# Fitting a minibinder to InaA

The binder, a small helical protein, covers a surface of gammaproteobacterial InaA formed by a loop bearing aromatic side chains, a neighboring helix and strand, and nearby loops.

Target sequence: MRIRMPLPKLDSTGQFFEQWWSTQGEWVEQPNQRRGGESGVLRTTTEDGKVIYIKRQENHIYRDIFHPFGQATIIREYKAYCALTKAQVNVPTLIYCGVQNKKAILVTEALDGFIDLDSWMEQNQGQPFYAETLNKILTETATMLAKLHLNKLQHGSLYGKHLFVKAETNEQSLVEVALLDLEKIKKRNTAKEAALHDIPKIKRHSLLNSEQWHFFVNAYEQAFGNKLPKLYQ

Starting binder: MKELYEKWSEKMDNVQDAEDLEEANELSNKMASKFKETLAKNPDFKKEYEERFEKLEATDGDEDARKEFASFIIKKVEENQ

Computed backbone of the complex, before any changes:
């Protein structure tokens, strides 16, 4: 289980902004231009050996059908980190978030030793204790997602590629799970609405087979505290 | 609604720090609330809005198209107040 760091305040003074903006690293998402803005992600290592991701944005706006004028994407993501931390959902450690003029930066620590659920399943299929370890992963994932939804928070993009896992296939394996891609986090009126929006996406967008899906849904319902018949489609 | 839009537009044009972006997002949320109320009361508006929203998203940042879209939204919301 990862130790949680206090959330940094949103940098309103710009004191550290130029230092982070000038940081060199490898682009893992090349800067691209759209909607009058730019967004990219680079990876680097700090002086003390921690791998970090630096999201750099300039004039980047999130829009959906209910926000026709849009919202600054970086502010939405910052508030999602705050909300998920309060909900005790495991997310990357946020190191810095700041804005200067139309430029914005969000810095997170890498999830050391984590890979996405789909990759974990592909890399570990056929190993001893695979089925037992996967069931632990699905149970921990179900518990994490139930916490999210019981706080009336909806992720919006629950794909196997966005569910992250740290586990080895052995009898004593400790399992950790985490959630990434917080850009679409939003509050719903009820926990049930959030659950019924989010959970079916895992069935459609992961490598889970029918037996694994039913195991997951059972674990989810136990953690959620209510039956959700629509999940059995 | 027009006043909220003008405040939002001014804030976005003159963003200097994170507090400016937070205020802009709060103004956008206020506009969204008035807009959602208008959509709920007006099925014909909802249909026209969805068509215009898709068209605007295809323009990839055309300022004139965004201003025309804003005027359309403001007009419809104020007609229901």
């Amino acid at each position: 289980m990862r130790i949680r760091m206090p959330l940094p305040k949103l940098d309103s003074t710009g004191q550290f902004f130029e230092q982070w903006w000038s940081t060199q690293g490898e682009w893992v998402e090349q800067p691209n231009q759209r909607r009058g803005g730019e967004s990219g992600v680079l990876r680097t290592t700090t002086e003390d050996g921690k791998v970090i991701y630096i999201k750099r944005q300039e004039n980047h706006i999130y829009r959906d059908i209910f926000h026709p004028f849009g919202q600054a994407t970086i502010i939405r993501e910052y508030k999602a980190y705050c909300a998920l931390t309060k909900a005790q959902v495991n997310v990357p450690t946020l190191i810095y978030c700041g804005v200067q003029n139309k430029k914005a930066i969000l810095v997170t620590e890498a999830l050391d030793g984590f890979i996405d659920l789909d990759s974990w399943m592909e890399q570990n299929q056929g190993q001893p204790f695979y089925a037992e370890t996967l069931n632990k992963i699905l149970t921990e994932t179900a518990t994490m997602l139930a916490k999210l939804h019981l706080n009336k928070l909806q992720h919006g993009s629950l794909y196997g590629k966005h569910l992250f896992v740290k586990a080895e296939t052995n009898e004593q394996s400790l399992v950790e799970v985490a959630l990434l891609d917080l850009e679409k986090i939003k509050k719903r009126n009820t926990a049930k609405e959030a659950a019924l929006h989010d959970i079916p996406k895992i069935k459609r967008h992961s490598l889970l087979n029918s037996e694994q899906w039913h195991f997951f849904v059972n674990a989810y319902e136990q953690a959620f505290g209510n039956k959700l018949p629509k999940l059995y489609q | 609604m027009k006043e909220l839009y003008e405040k939002w537009s001014e804030k976005m044009d003159n963003v200097q720090d994170a507090e400016d972006l937070e205020e802009a997002n709060e103004l956008s949320n206020k506009m969204a609330s008035k807009f959602k109320e208008t959509l709920a009361k007006n099925p014909d508006f909802k249909k026209e809005y969805e068509e215009r929203f898709e068209k605007l998203e295809a323009t990839d940042g055309d300022e004139d198209a965004r201003k025309e879209f804003a005027s359309f939204i403001i007009k419809k919301v104020e007609e229901n107040q």

Every structure and binding effect here is computed rather than measured. Each mutant changes the binder and is compared with the template, the best design so far.

## 1. W8L, N29E, M31Y, K36Q

What do these changes do to the starting binder?

Prediction: Together they are predicted to impair binding. In the template, W8 and M31 rest against target F69, K36 meets target F66, and N29 hydrogen-bonds to target H67 and Q71. The mutant cannot be placed reliably, leaving the cause open.

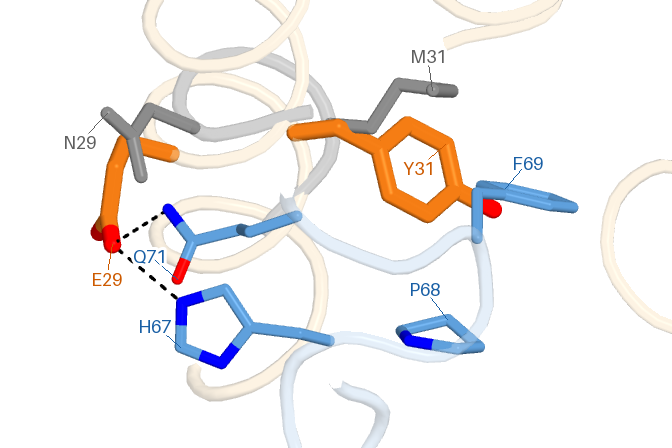
N29E and M31Y near target H67, F69 and Q71, with old side chains gray, new ones orange and target residues blue. Only one of the repeated predictions is pictured each time, with dashes for its possible hydrogen bonds; the discussion ignores those that don't recur across predictions.

## 2. A32L

How does a larger side chain fare here on helix 2?

Prediction: Predicted binding is weaker. Binder A32 lies against target H67, so leucine may crowd the loop, though no dependable model confirms this.

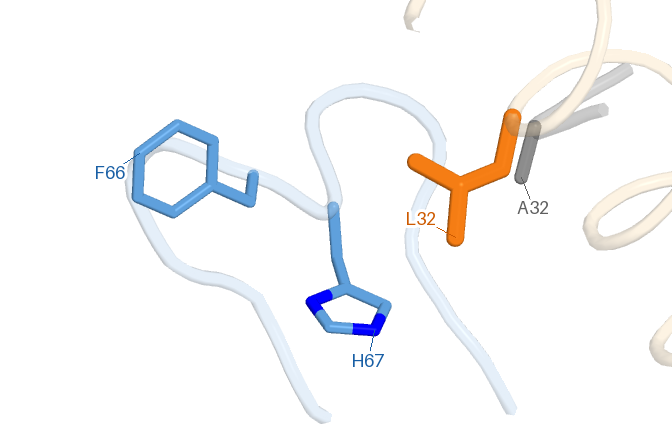
A32L beside target F66 and H67.

## 3. L21F, E50S, E57Q, D60S

What follows from adding a ring and removing three acids?

Prediction: The set is predicted to be harmless, and the template stays. Binder F21 keeps leucine's contacts with target A72, I75 and V99 and reaches K102, while binder S50 largely withdraws from target I65. Gains and losses may cancel.

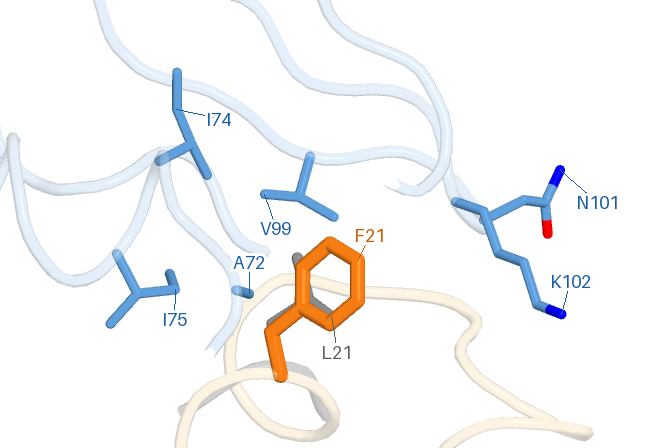
L21F among target A72, I75, V99 and K102.

## 4. E19K

Does reversing a charge early in helix 2 matter?

Prediction: Predicted binding is stronger, and E19K enters the template. Binder E19 touches target S12, whereas lysine has no lasting partner, so the contacts do not explain the gain.

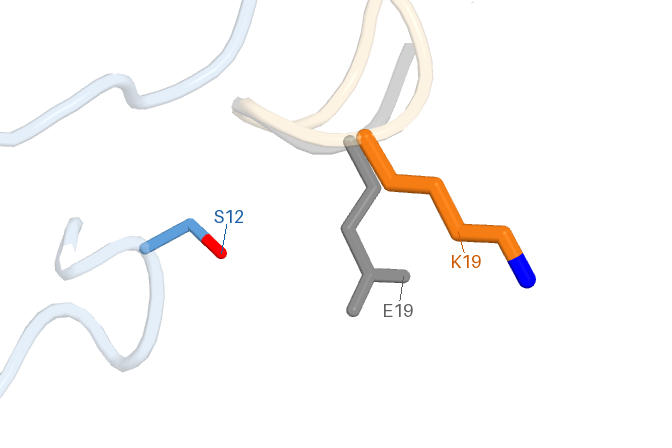
E19K near target S12.

## 5. E22V, N25E, A32L, A70W

How do these changes to helices 2 and 4 fare?

Prediction: They are predicted to be harmful, with the binding geometry uncertain. Template E22 meets target L10 and I75, N25 bonds to target Q71 and A72, and the alanines face target H67 and F69. A32L, unfavorable alone, may contribute.

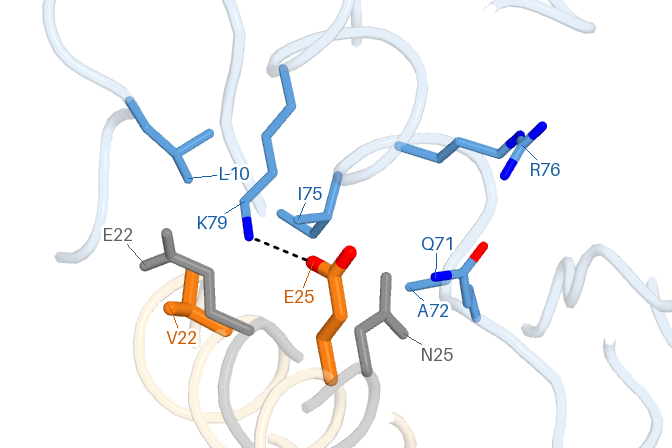
N25E and E22V near target L10, Q71, A72 and I75.

## 6. V15M, M31Y, L39F, Y49R

What is the combined effect of these substitutions?

Prediction: Predicted binding is much weaker, and no reliable complex emerges. Template V15, M31 and L39 touch target N101, F69 and F66, respectively. Binder Y49 covers target I65 and P68, a nonpolar patch that may suit arginine poorly, but no change is isolated.

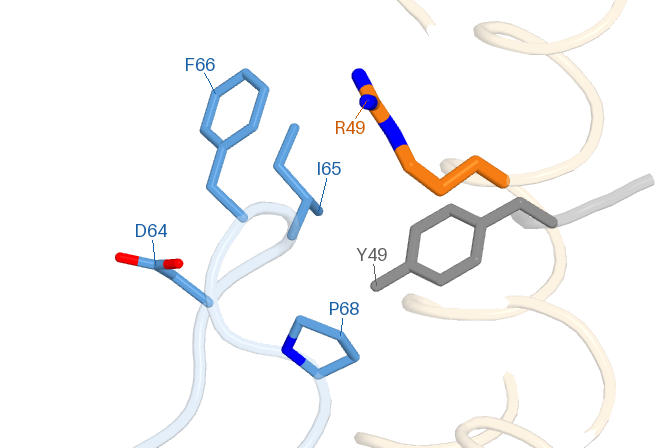
Y49R beside target I65 and P68.

## 7. L21K, S28N, Y49M, R66N

How does the interface respond to this set?

Prediction: It is predicted to impair binding. R66N removes a positive charge near target R35 and R63, but L21K puts one by nonpolar target A72, I75 and V99. The bonds from binder S28 and Y49 to the target backbone are also at risk. Without a trustworthy structure, these remain possible causes.

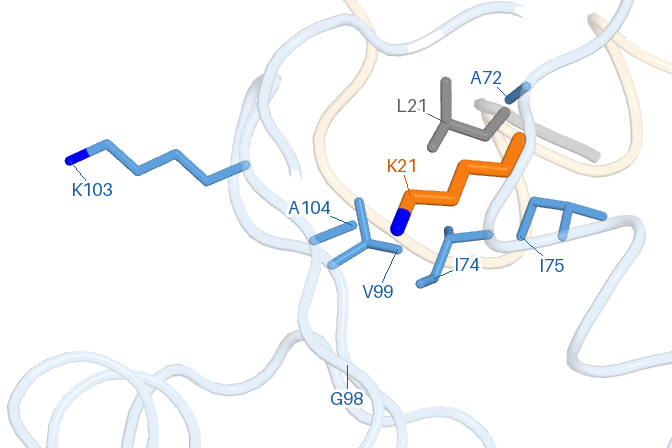
L21K, overlaid on the template's pose, near target A72, I75 and V99.

## 8. S28E

What happens when a short polar residue in helix 2 becomes a longer acid?

Prediction: Predicted binding is much stronger, and S28E is carried forward. Serine bonds to the backbone of target G70. Glutamate lies along the loop, hydrogen-bonding to target H67, Q71 and the F69 backbone, while binder W8 gains a bond to the target G70 backbone. Its reach and hydrogen-bond acceptors probably suit this loop.

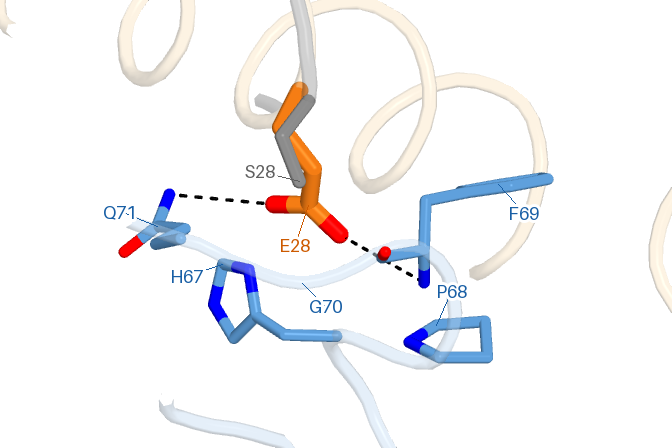
S28E with target H67, F69, G70 and Q71.

## 9. E22I

What does trading this acid for a hydrophobic residue do?

Prediction: Predicted binding is about the same, so the template stays. Both residues touch target L10 and I75. Isoleucine loses a salt bridge to target K79, perhaps offset by a better nonpolar match.

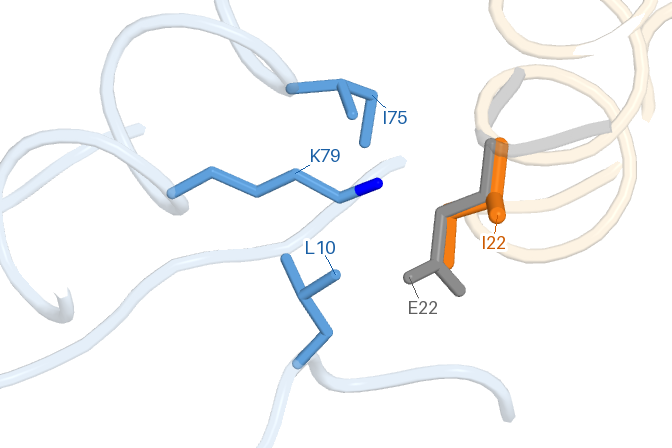
E22I near target L10, I75 and K79.

## 10. L21Y, E22I, L39F, I73V

How does E22I fare in this company?

Prediction: The combination is predicted to be helpful, and all four changes join the template. Binder Y21 and I22 still cover target L10, A72, I75 and V99. Binder F39 loosens from target F66 and V73 leaves target P68, but binder F35 and F69 take up those respective contacts. Repacking may explain the gain, which belongs to the set.

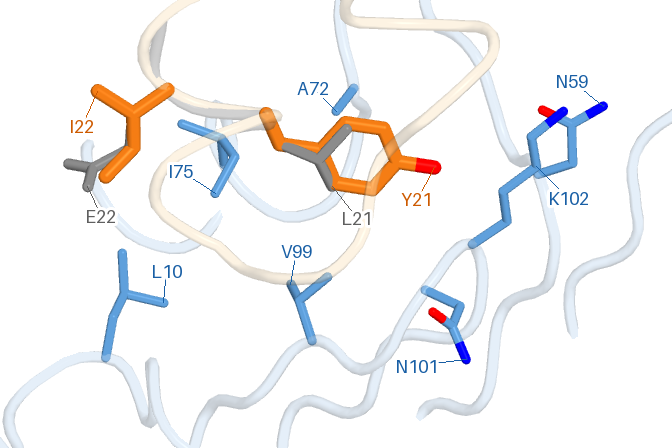
L21Y and E22I against target L10, A72, I75 and V99.

## 11. Y5N, M12E, V15H, N29P

What comes of these changes in the binder's first half?

Prediction: They are predicted to impair binding severely, and placement becomes unreliable. Template Y5 meets target F69, M12 meets target I61, and V15 meets target N101 and K102. More polar replacements may spoil this packing, while proline cannot make N29's bond to target Q71 and may distort helix 2.

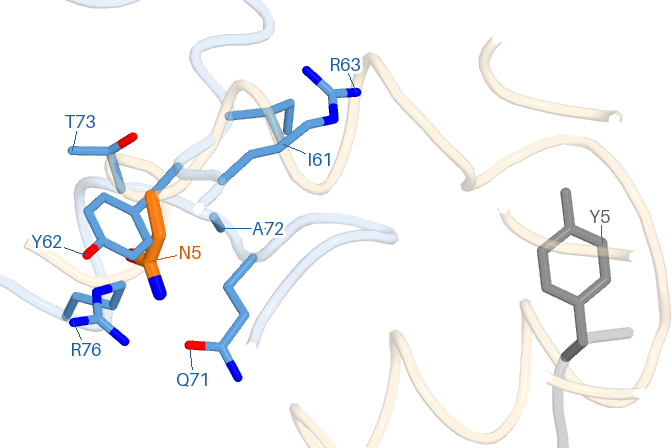
Y5N, overlaid on the template's pose, near target I61, R63 and Q71.

## 12. N25L

Can leucine stand in for a similarly sized amide?

Prediction: This is predicted to be very harmful. Binder N25 hydrogen-bonds with target Q71 and the A72 backbone, whereas leucine only grazes target I75, R76 and K79. Losing that polar anchoring is the likely cause.

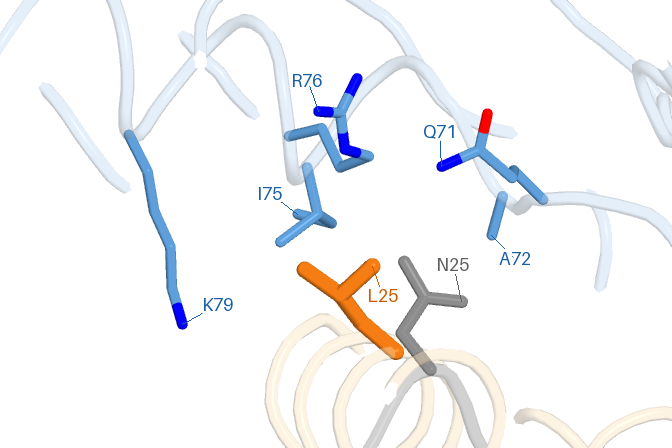
N25L near target Q71, A72, I75, R76 and K79.

## 13. Y49F

Does this hydroxyl on helix 3 matter?

Prediction: Removing it is predicted to be harmless, and the template keeps Y49. Phenylalanine loses the bond to the target I65 backbone but rests on I65 and P68, suggesting that the ring suffices.

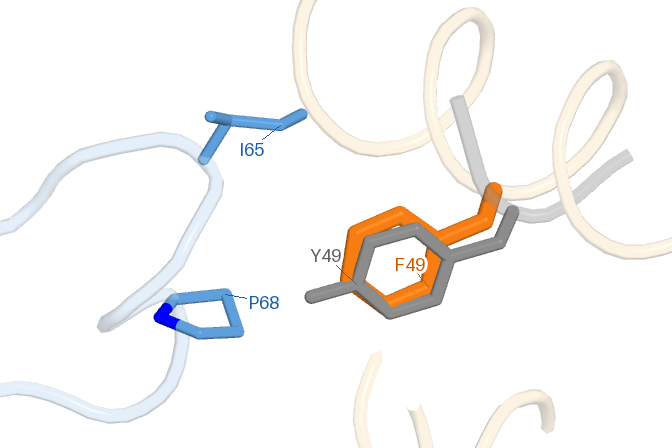
Y49F against target I65 and P68.

## 14. F53N

What if the nearby ring becomes a small amide?

Prediction: Predicted binding hardly shifts, and F53 stays. Packing against target D64, I65 and P68 gives way to a hydrogen bond with target R63. Binder F39 settles onto target I65 and F66, possibly compensating.

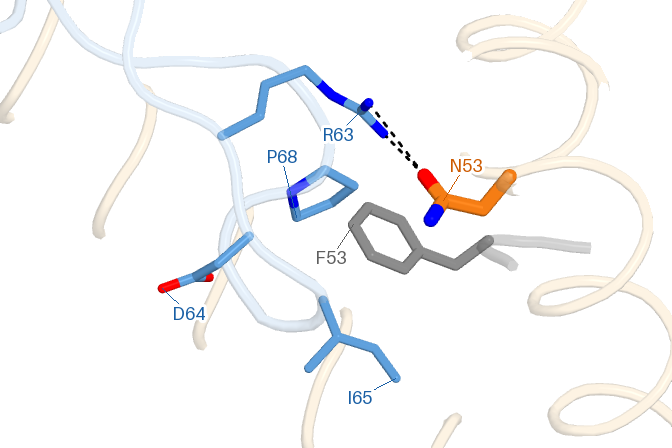
F53N with target R63, D64, I65 and P68.

## 15. W8K, K36Q, E57Y, F69V

What does one change in each helix do?

Prediction: Predicted binding is far weaker, with no credible bound arrangement. Template W8 grips target F69 and G70, and the binder's own F69 meets target P68. Losing these rings may matter, as may disturbing K36's contact with target F66 or E57's salt bridge to target R35.

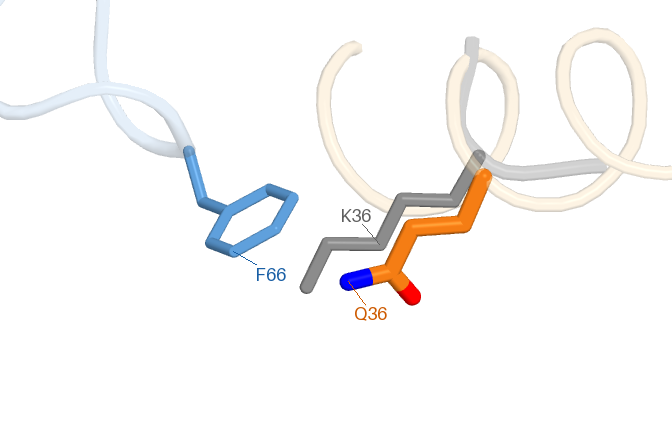
K36Q, overlaid on the template's pose, beside target F66.

## 16. F35L

Can leucine replace this ring on helix 2?

Prediction: The swap is predicted to be neutral and is not retained. Binder F35 contacts target F66, P68 and F69, while leucine merely brushes target I65 and P68. Binder F39 gains contact with target F66, which may cover the loss.

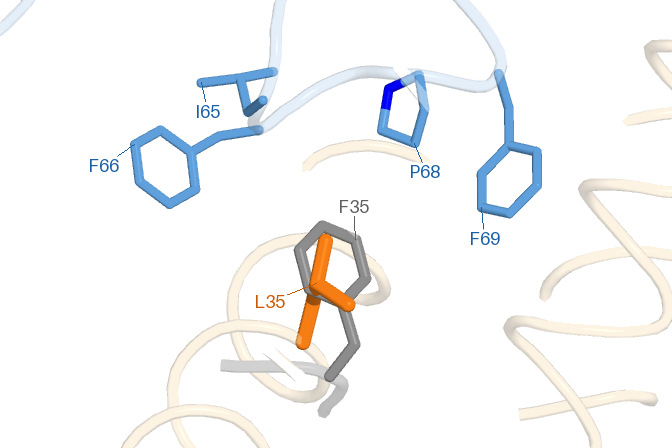
F35L among target I65, F66, P68 and F69.

## 17. E28N

How does a shorter, neutral side chain compare here?

Prediction: It is predicted to impair binding greatly. Like serine, asparagine bonds to the target G70 backbone. It touches target Q71 but loses glutamate's bonds to Q71 and the F69 backbone, and binder W8 releases target G70. Length, charge or both appear important.

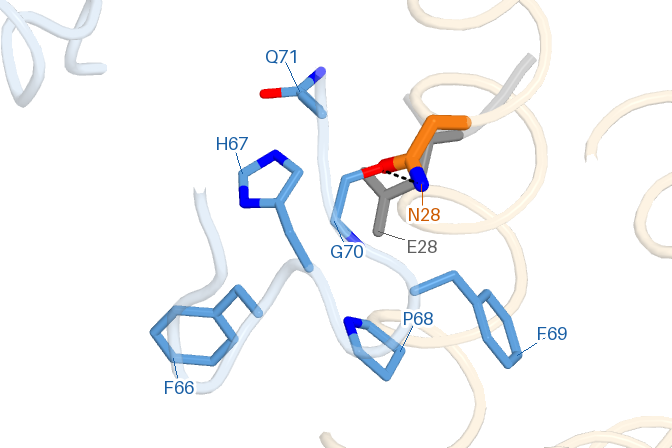
E28N with target H67, F69, G70 and Q71.

## 18. I22L

Does the branching of this side chain matter?

Prediction: Predicted binding is essentially unchanged, and I22 stays. Both isomers lie against target L10 and I75, which seem to tolerate either shape.

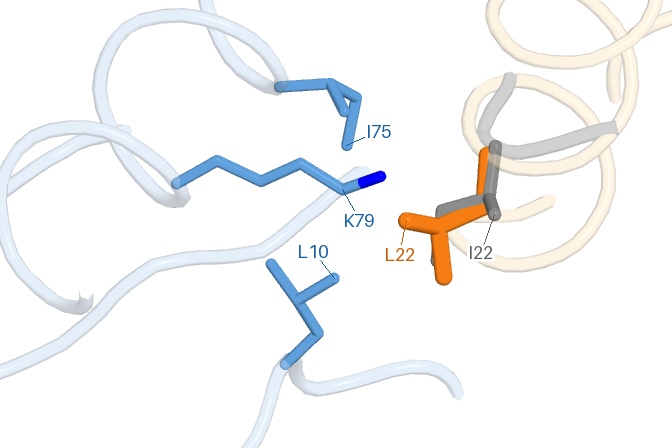
I22L near target L10, I75 and K79.

## What InaA wants from a binder

The best design carries E19K, L21Y, E22I, S28E, L39F and I73V, and its predicted binding is much stronger than the starting binder's.

Final binder: MKELYEKWSEKMDNVQDAKDYIEANELENKMASKFKETFAKNPDFKKEYEERFEKLEATDGDEDARKEFASFVIKKVEENQ

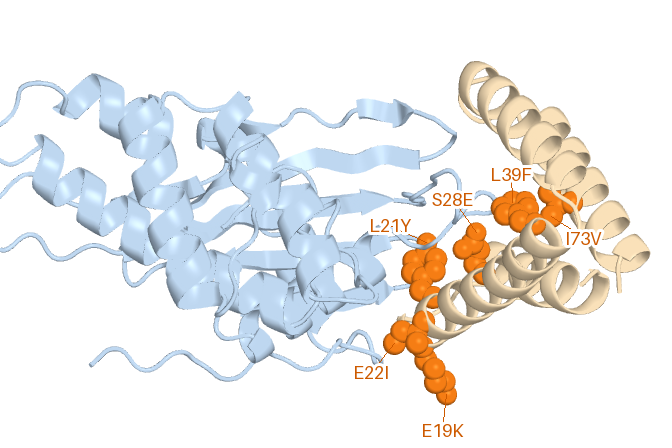
The final complex, with the target pale blue, the binder pale orange and side chains differing from the start as orange spheres.

The predictions favor a polar center on binder helix 2: asparagine at 25 for target Q71 and A72, and glutamate at 28 for the target loop from H67 to Q71. Around it they favor nonpolar packing, with binder Y21 and I22 over target L10, I75 and V99, and binder Y5, W8, M31, F69 and a ring at 49 around target I65, P68 and F69. Support for that packing comes mostly from grouped changes. Lysine is preferred to glutamate at 19, for unclear reasons.

Binder positions 22, 35 and 53 tolerate the single changes tried. The predictions argue against leucine at 25 or 32, a short neutral residue at 28 and, less certainly, new charges facing the target's nonpolar patches or proline within helix 2.